# Designing a nanobody against CutA

The target is the divalent-cation tolerance protein CutA from an unclassified Thermococcus.

Target sequence: MEAVLVYTTFPDWESAKKIAREILERKLAVCANMREHEALYWWEDEIKEEKEVGVFFKTEVSKWKDLRNALLELHPYETPMISRIDLDKLNREYSEWMARVLFG

Starting nanobody, numbered sequentially along the chain: QVQLQESGGGLVQPGGSLRLSCAASGSIFNIAALGWYRQPPGKQREWVATIKVSGFTIYADSVKGRFAISRDNAKNTVYLQMNDLKPEDTAVYYCNAQKSRHESWGQGTQVTVSS

The predicted pose of the binder on its target:
Amino acid sequence: MEAVLVYTTFPDWESAKKIAREILERKLAVCANMREHEALYWWEDEIKEEKEVGVFFKTEVSKWKDLRNALLELHPYETPMISRIDLDKLNREYSEWMARVLFG
Amino acid sequence: QVQLQESGGGLVQPGGSLRLSCAASGSIFNIAALGWYRQPPGKQREWVATIKVSGFTIYADSVKGRFAISRDNAKNTVYLQMNDLKPEDTAVYYCNAQKSRHESWGQGTQVTVSS
């Protein structure tokens, strides 16, 4: 089992929670950690400032493509940023729990 | 630059219906997800519904089954059909266009549901 995080951001709590719940119900991830943060970013030669909700999904590498595709379909942005972060090591009991949730 | 203009708001009794329209200008209409948000009096703006370029729709739980979002690509227009309106649906309704992290917003249209 190779655990990964999948990170994306949402414009608001309601869409983030709705979509995260759908992802877990499809067994594409075991957990979604959600956090509101402020973002600064370049747009049309200006730095914009916005609040957004960041979501880390905890999942396994074999779920990556299906999770990415589900997020692309469901996400309120047409072309959201969706990235995979590989985990070097994970404690054994947690890894075993993730496998039970994702695979059965 | 995308410009968005809402219309169709107004005063309606509980149980009534309204259809909001949002006309988009510019080239982003056919490449952006379109959506509706609302800001109730004294509260933060909240998501209502999104329609993707593919036609896929998703709704906030509070409006699911009562509201329907649709798009007419020939007219560059997105609609929000609101049925079985309740006093808690009173808000300024904004349409937006969301391609990446960036959003374009309309000016908003007032919907008031009261007896």

Every structure and binding outcome here is a computed prediction, with no measurement behind it.

1. The starting binder takes three changes: T to D at position 50, F to I at 56 and S to L at 100. Of the two designs, the parent is predicted to be the far better binder, and it stays. The variant has no reliable placement on the target. In the parent, F56 in CDR2 rests against target E73 and L74, S100 in CDR3 hydrogen-bonds to target T79, and T50 grazes target P76. Leucine cannot make that side-chain bond, but any of the changes could be responsible.

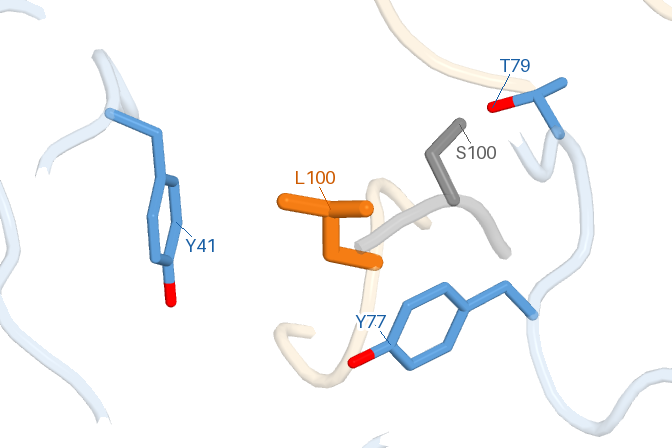
S to L at 100 beside target Y41, Y77 and T79, with the old side chain gray, the new one orange and target residues blue, as in all close-ups. The close-ups each come from a single predicted structure, whose polar contacts are dashed; the discussion ignores those that don't recur across predictions.

2. This trial changes K to L at position 52, F to L at 56 and Y to S at 59, all in CDR2. The variant should bind far less avidly than the parent and is dropped. No dependable complex emerges. The parent's K52 hydrogen-bonds to the backbone of target L72, E73 and H75, at the end of a helix. Leucine has no amino group to offer there, making it a plausible but unproven culprit.

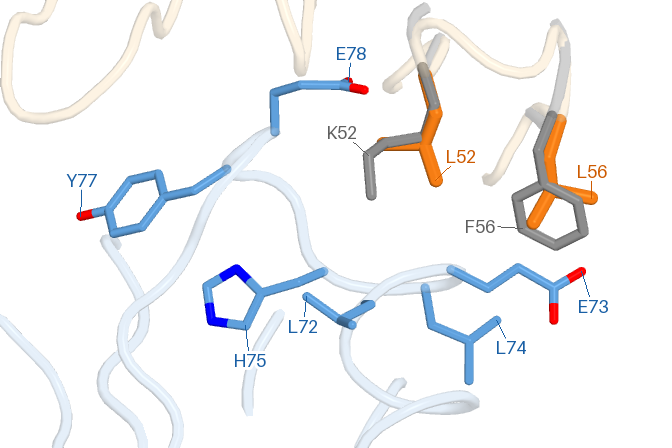
K to L at 52 and F to L at 56, laid onto the parent's pose near target L72 through H75, Y77 and E78.

3. Next come I to M at position 31, F to L at 56 and K to N at 99. Together they are predicted to hurt binding, so the parent stays. Binder position 31, in CDR1, only brushes target E78 either way. L56 keeps contact with target E73 but loses L74, while N99 keeps the backbone pairing with target E78 but loses T79. The grip on this stretch seems to loosen, though no single change can be blamed.

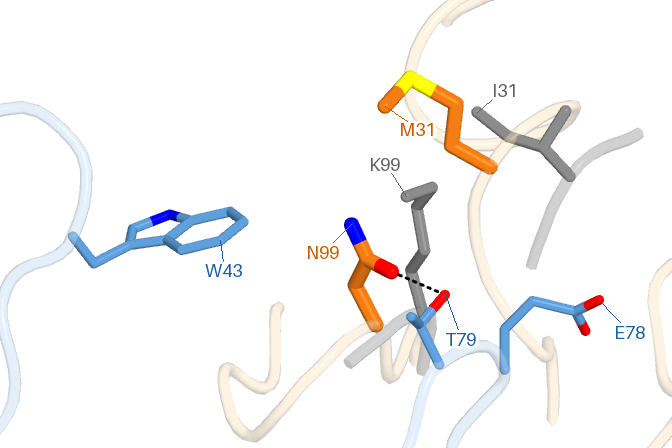
K to N at 99 and I to M at 31, with target W43, E78 and T79.

4. The only change is I to L at position 58, in CDR2. Predicted affinity goes down, and the change is set aside. The side chain trades target K18 for L74. In the binder's framework, Y37 loses its hydrogen bond to target D12, and W47 loses contact with target E14 and S15. New CDR3 contacts with target Y41 and Y77 apparently do not compensate.

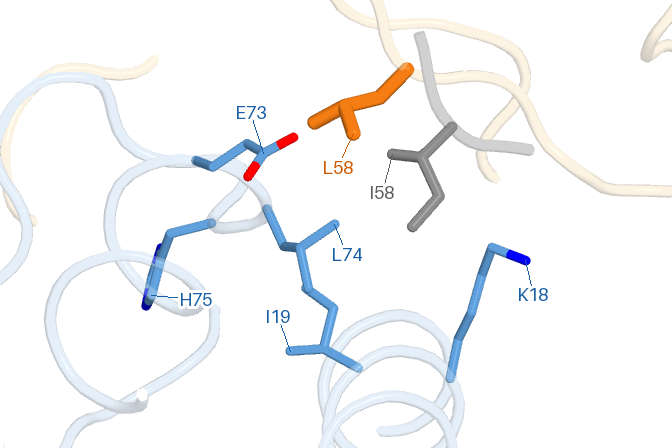
I to L at 58, with target K18, I19, E73, L74 and H75.

5. This trial makes Y to A at position 59, H to L at 102 and E to D at 103. Relative to the parent, the variant is predicted to bind better, and it becomes the new parent. Binder position 102 moves from target W43 to P11 and Y77, ring-shaped partners that suit leucine. The shorter D103 lies against target W43, and the clash of like charges with target E50 disappears. Position 59 stays marginal. Better packing and less repulsion may both contribute.

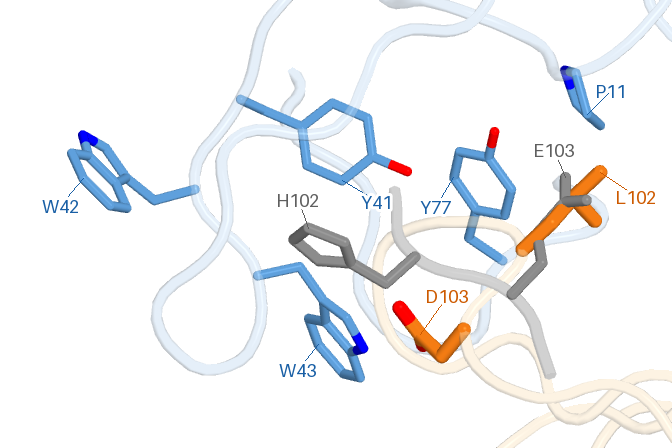
H to L at 102 and E to D at 103, with target P11, Y41, W42, W43 and Y77.

6. The changes are A to L at position 33, V to F at 53 and K to T at 99. Between parent and variant, the prediction favors the parent by a wide margin, and it stays. The variant's position on the target is uncertain. All three original residues hydrogen-bond to target E78 through their backbones, so larger side chains at 33 and 53 may crowd a close fit.

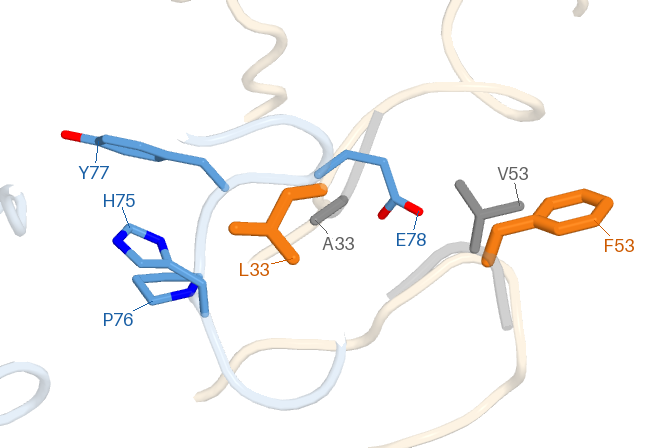
V to F at 53 and A to L at 33, laid onto the parent's pose near target H75, P76, Y77 and E78.

7. Here the change is V to S at position 53 alone. This binder should hold the target less avidly than the parent, so it is not kept. Serine preserves the backbone bond to target E78 and adds a side-chain hydrogen bond, but gives up valine's packing. The binder's Q98 also loses its bond to the backbone of target P76. Nonpolar contact seems worth more here than an extra polar bond.

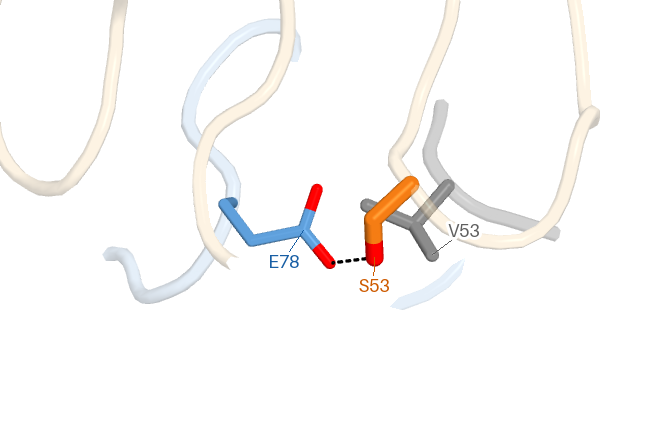
V to S at 53 beside target E78.

8. This trial combines V to Y at position 53, K to S at 99 and S to Q at 100. The set is predicted to hurt binding badly and is discarded. With no trustworthy complex, the new contacts cannot be read. The parent's V53 and K99 both hold target E78, while S100 only skims target Y77 and T79. A large ring at 53 is again suspect, but again has company.

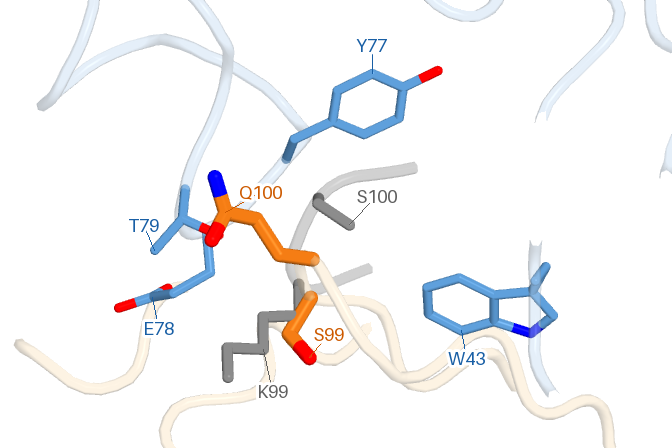
K to S at 99 and S to Q at 100, with target W43, Y77, E78 and T79.

9. CDR2 takes K to P at position 52, V to I at 53 and F to Y at 56. Computed affinity falls sharply, and the parent stays. The variant finds no convincing way to dock. Proline cannot reproduce lysine's bonds to the backbone of target L72, E73 and H75, and may also distort the loop. The other changes cannot be judged separately.

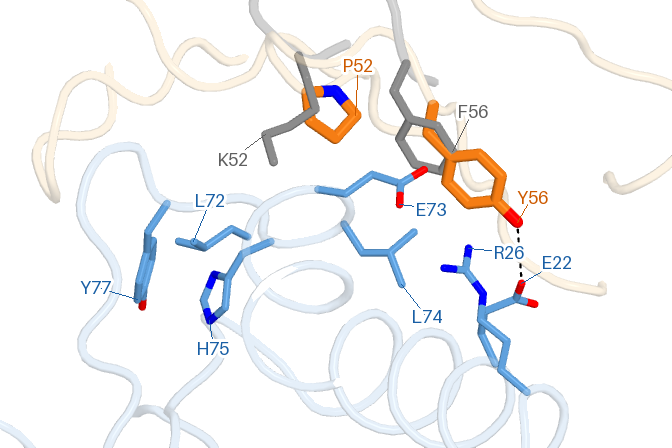
K to P at 52 and F to Y at 56, with target E22, R26, L72 through H75 and Y77.

10. Now K to I at position 52 is tested alone. Compared with the parent, it is expected to bind far worse and is dropped. This single change leaves the binder without a reliable placement. Backbone carbonyls at a helix end are natural partners for lysine's positive tip, which isoleucine lacks. Losing that tip could also account for trials 2 and 9.

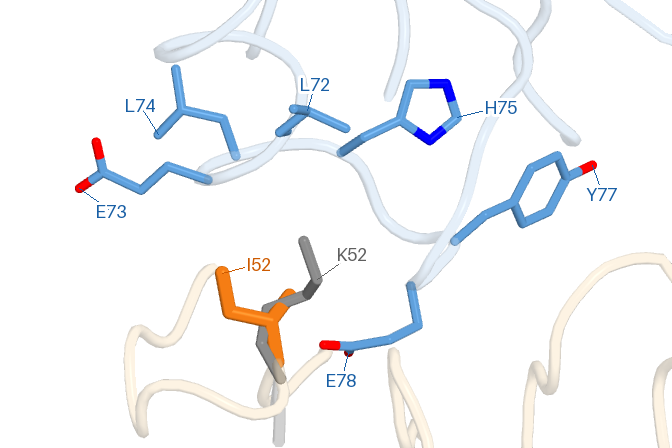
K to I at 52, laid onto the parent's pose near target L72 through H75, Y77 and E78.

11. This trial changes A to Y at position 32, in CDR1. Neither design is predicted to be the clearly better binder, so the parent stays. Both side chains make only glancing contact with target E78. The ring apparently finds room but nothing useful to hold.

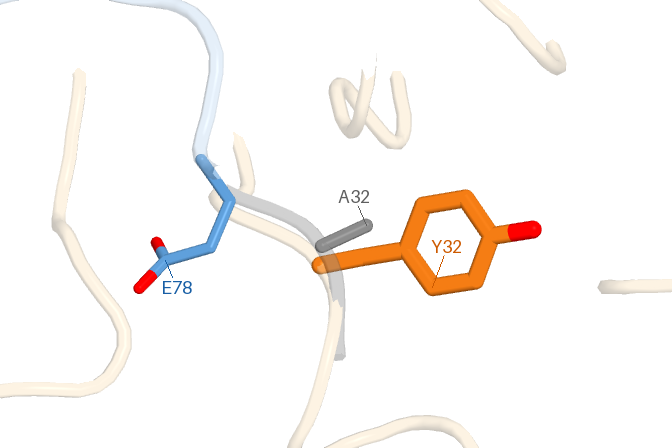
A to Y at 32, with target E78.

12. The change is D to G at position 103, in CDR3. The variant should bind more avidly than the parent, and it takes over. Glycine gives up most of the contact with target W43, while the binder's A33 regains packing against target E78. The contacts do not fully explain the gain. Removing an acid near an acidic surface may help, as may a more flexible backbone.

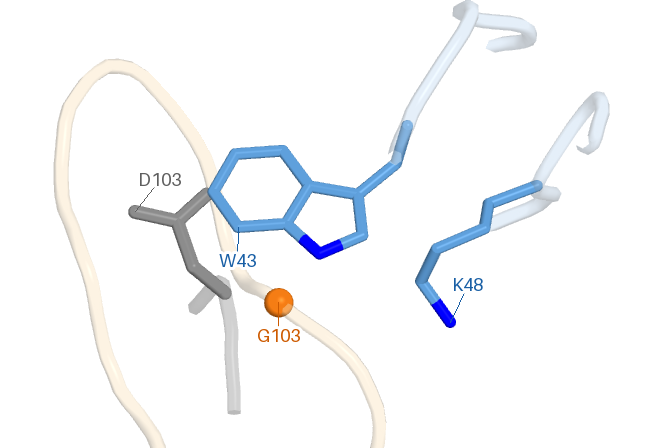
D to G at 103, with target W43 and K48.

13. The changes are I to L at position 58, S to T at 100 and R to Q at 101. The combination is predicted to help binding and becomes the parent. L58 now touches both K18 and I19 on a target helix, and T100 settles against target T79. Q101 replaces arginine's salt bridge to target E52 with a hydrogen bond, and nestles against target Y41, E52 and Y77. A closer fit may explain the gain. Since leucine at 58 lost in trial 4, it either depends on its surroundings or is carried by the other changes.

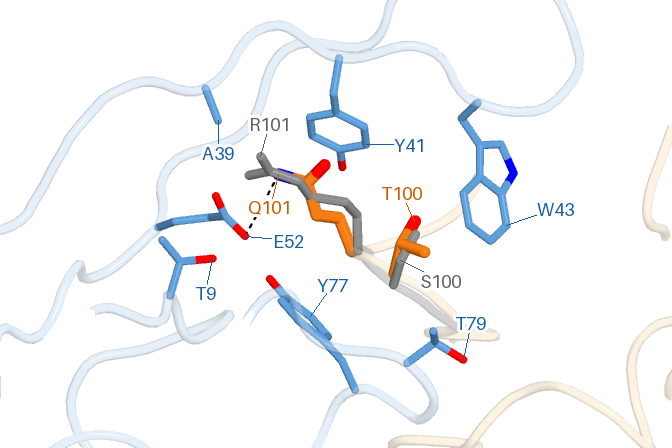
R to Q at 101 and S to T at 100, with target T9, A39, Y41, W43, E52, Y77 and T79.

14. This trial makes A to K at position 32, V to S at 53 and G to Q at 103. Predicted affinity drops steeply, and the parent stays. K32 remains peripheral, and S53 again swaps packing on target E78 for a hydrogen bond. Q103 touches target W43 but lacks the backbone bond that glycine makes to target K48 in this parent. The binder's K52 also loses its packing on E78, and Q98 its bond to target P76, suggesting a wider disturbance.

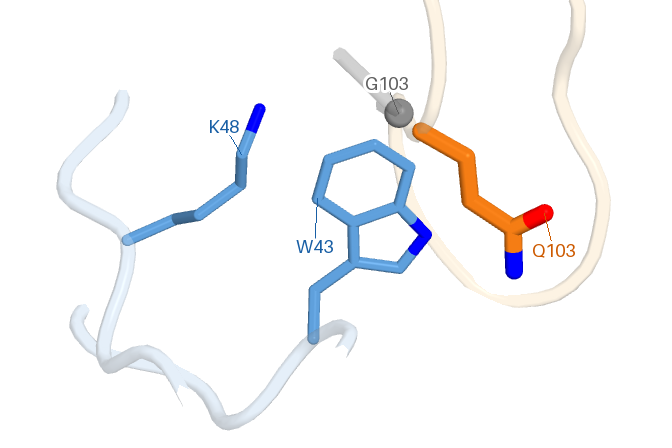
G to Q at 103, with target W43 and K48.

15. Next are I to K at position 31, F to V at 56 and Q to N at 98. Relative to the parent, the variant probably binds about the same, and it is not adopted. K31 stays at the margin, and V56 loses phenylalanine's contact with target L74. N98 still lies against target Y77 and bonds to the backbone of P76 and E78, so the shorter amide seems able to do similar work.

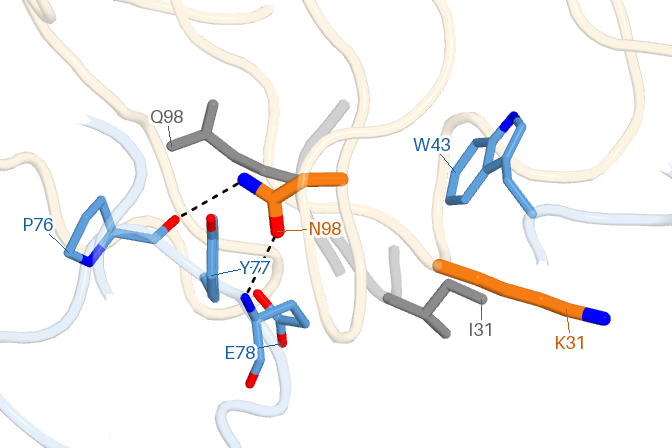
Q to N at 98 and I to K at 31, with target W43, P76, Y77 and E78.

16. This trial pairs I to K at position 31 and F to V at 56 with K to I at 99. Neither variant nor parent is predicted to bind appreciably better, so the parent remains. V56 only grazes target E73. I99 preserves the backbone pairing with target E78 and T79 and adds contact with W43. The backbone may matter more at 99 than lysine's charge, although gains and losses could be cancelling.

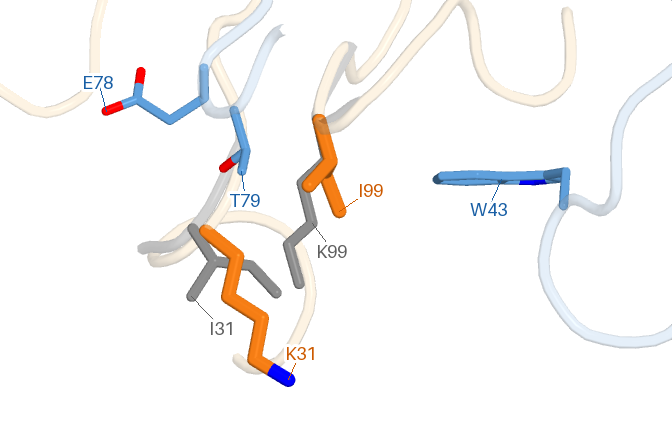
K to I at 99 and I to K at 31, with target W43, E78 and T79.

17. Here I to K at position 31 stands alone. The variant should bind about as avidly as the parent, which stays. Either side chain hardly reaches target E78, and lysine forms no salt bridge with it, so the added charge appears to go unused.

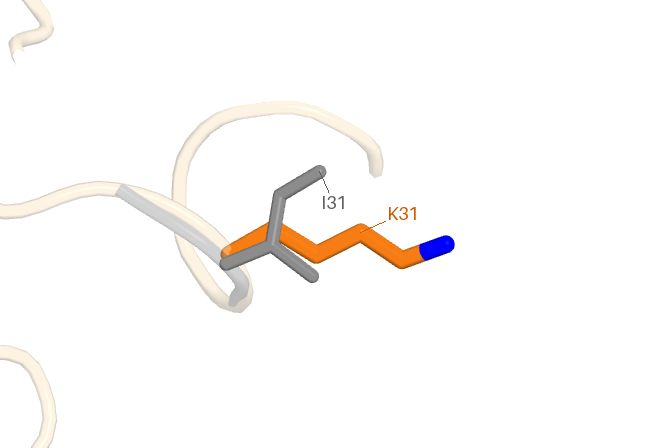
I to K at 31, with no target residue close enough to draw.

18. The change is T to R at position 50, in CDR2. It is predicted to hurt binding severely and is rejected. Arginine keeps threonine's contact with target P76, but the binder's Q98 loses its bonds to the backbone of target P76 and E78. The long side chain may push CDR3 off this loop, a cost that new contacts with target D12 and W43 do not repay.

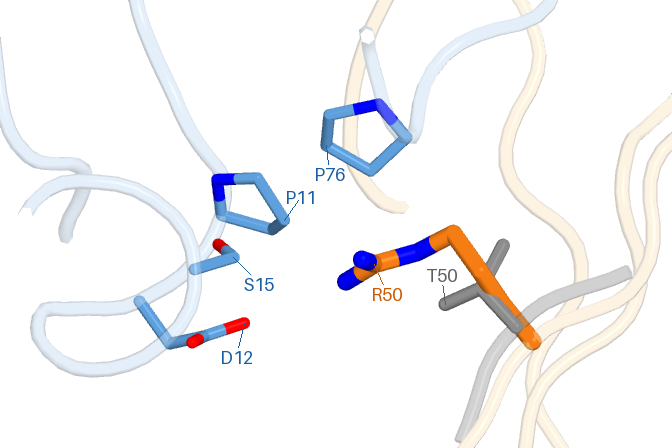
T to R at 50, with target P11, D12, S15 and P76.

19. This trial makes A to S at position 33, K to E at 52 and Q to H at 101. Computed affinity is far lower, and the parent stays. S33 hydrogen-bonds to target P76 and E78. The binder's E52, however, loses lysine's bonds to the backbone of target L72, H75 and Y77, and sets a negative charge beside E78. H101 keeps target Y41 but loses target E52 and Y77. The charge reversal is a likely cause, given trial 10, but is not isolated.

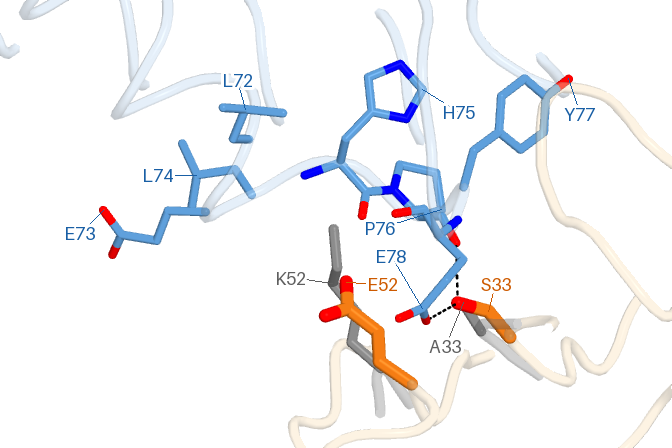
K to E at 52 and A to S at 33, with target L72 through E78.

The best design overall comes from trial 13 and is predicted to bind far better than the start, in a well-defined complex. It carries L58, A59, T100, Q101, L102 and G103.

Final sequence: QVQLQESGGGLVQPGGSLRLSCAASGSIFNIAALGWYRQPPGKQREWVATIKVSGFTLAADSVKGRFAISRDNAKNTVYLQMNDLKPEDTAVYYCNAQKTQLGSWGQGTQVTVSS

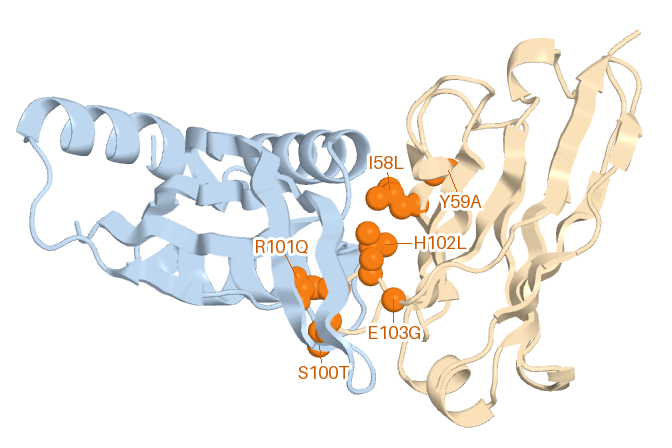
The whole final complex, with the target pale blue, the binder pale orange and side chains that differ from the start as orange spheres.

The predictions favor a binder that grips the target's loop from H75 to T79. On the binder, that means lysine at 52 to meet the backbone at the adjoining helix end, valine at 53 and alanine at 33 against target E78, and a compact threonine at 50 against P76. An amide at 98 and the backbone at 99 complete the hold.

Further along CDR3, the favored combination is uncharged: threonine at 100 against target T79, glutamine at 101 among target Y41, E52 and Y77, leucine at 102 against target P11, and glycine at 103. The binder's W47 and L58 supply nonpolar contact with the target's D12 to I19 stretch. Binder positions 31 and 32 appear tolerant, and the ring at 56 looks dispensable in the later designs.

The predictions argue against replacing the binder's K52, or placing arginine at 50, serine at 53 or an acid at 103. Bulky residues at 33 and 53 also look risky, though they are tested only alongside other changes.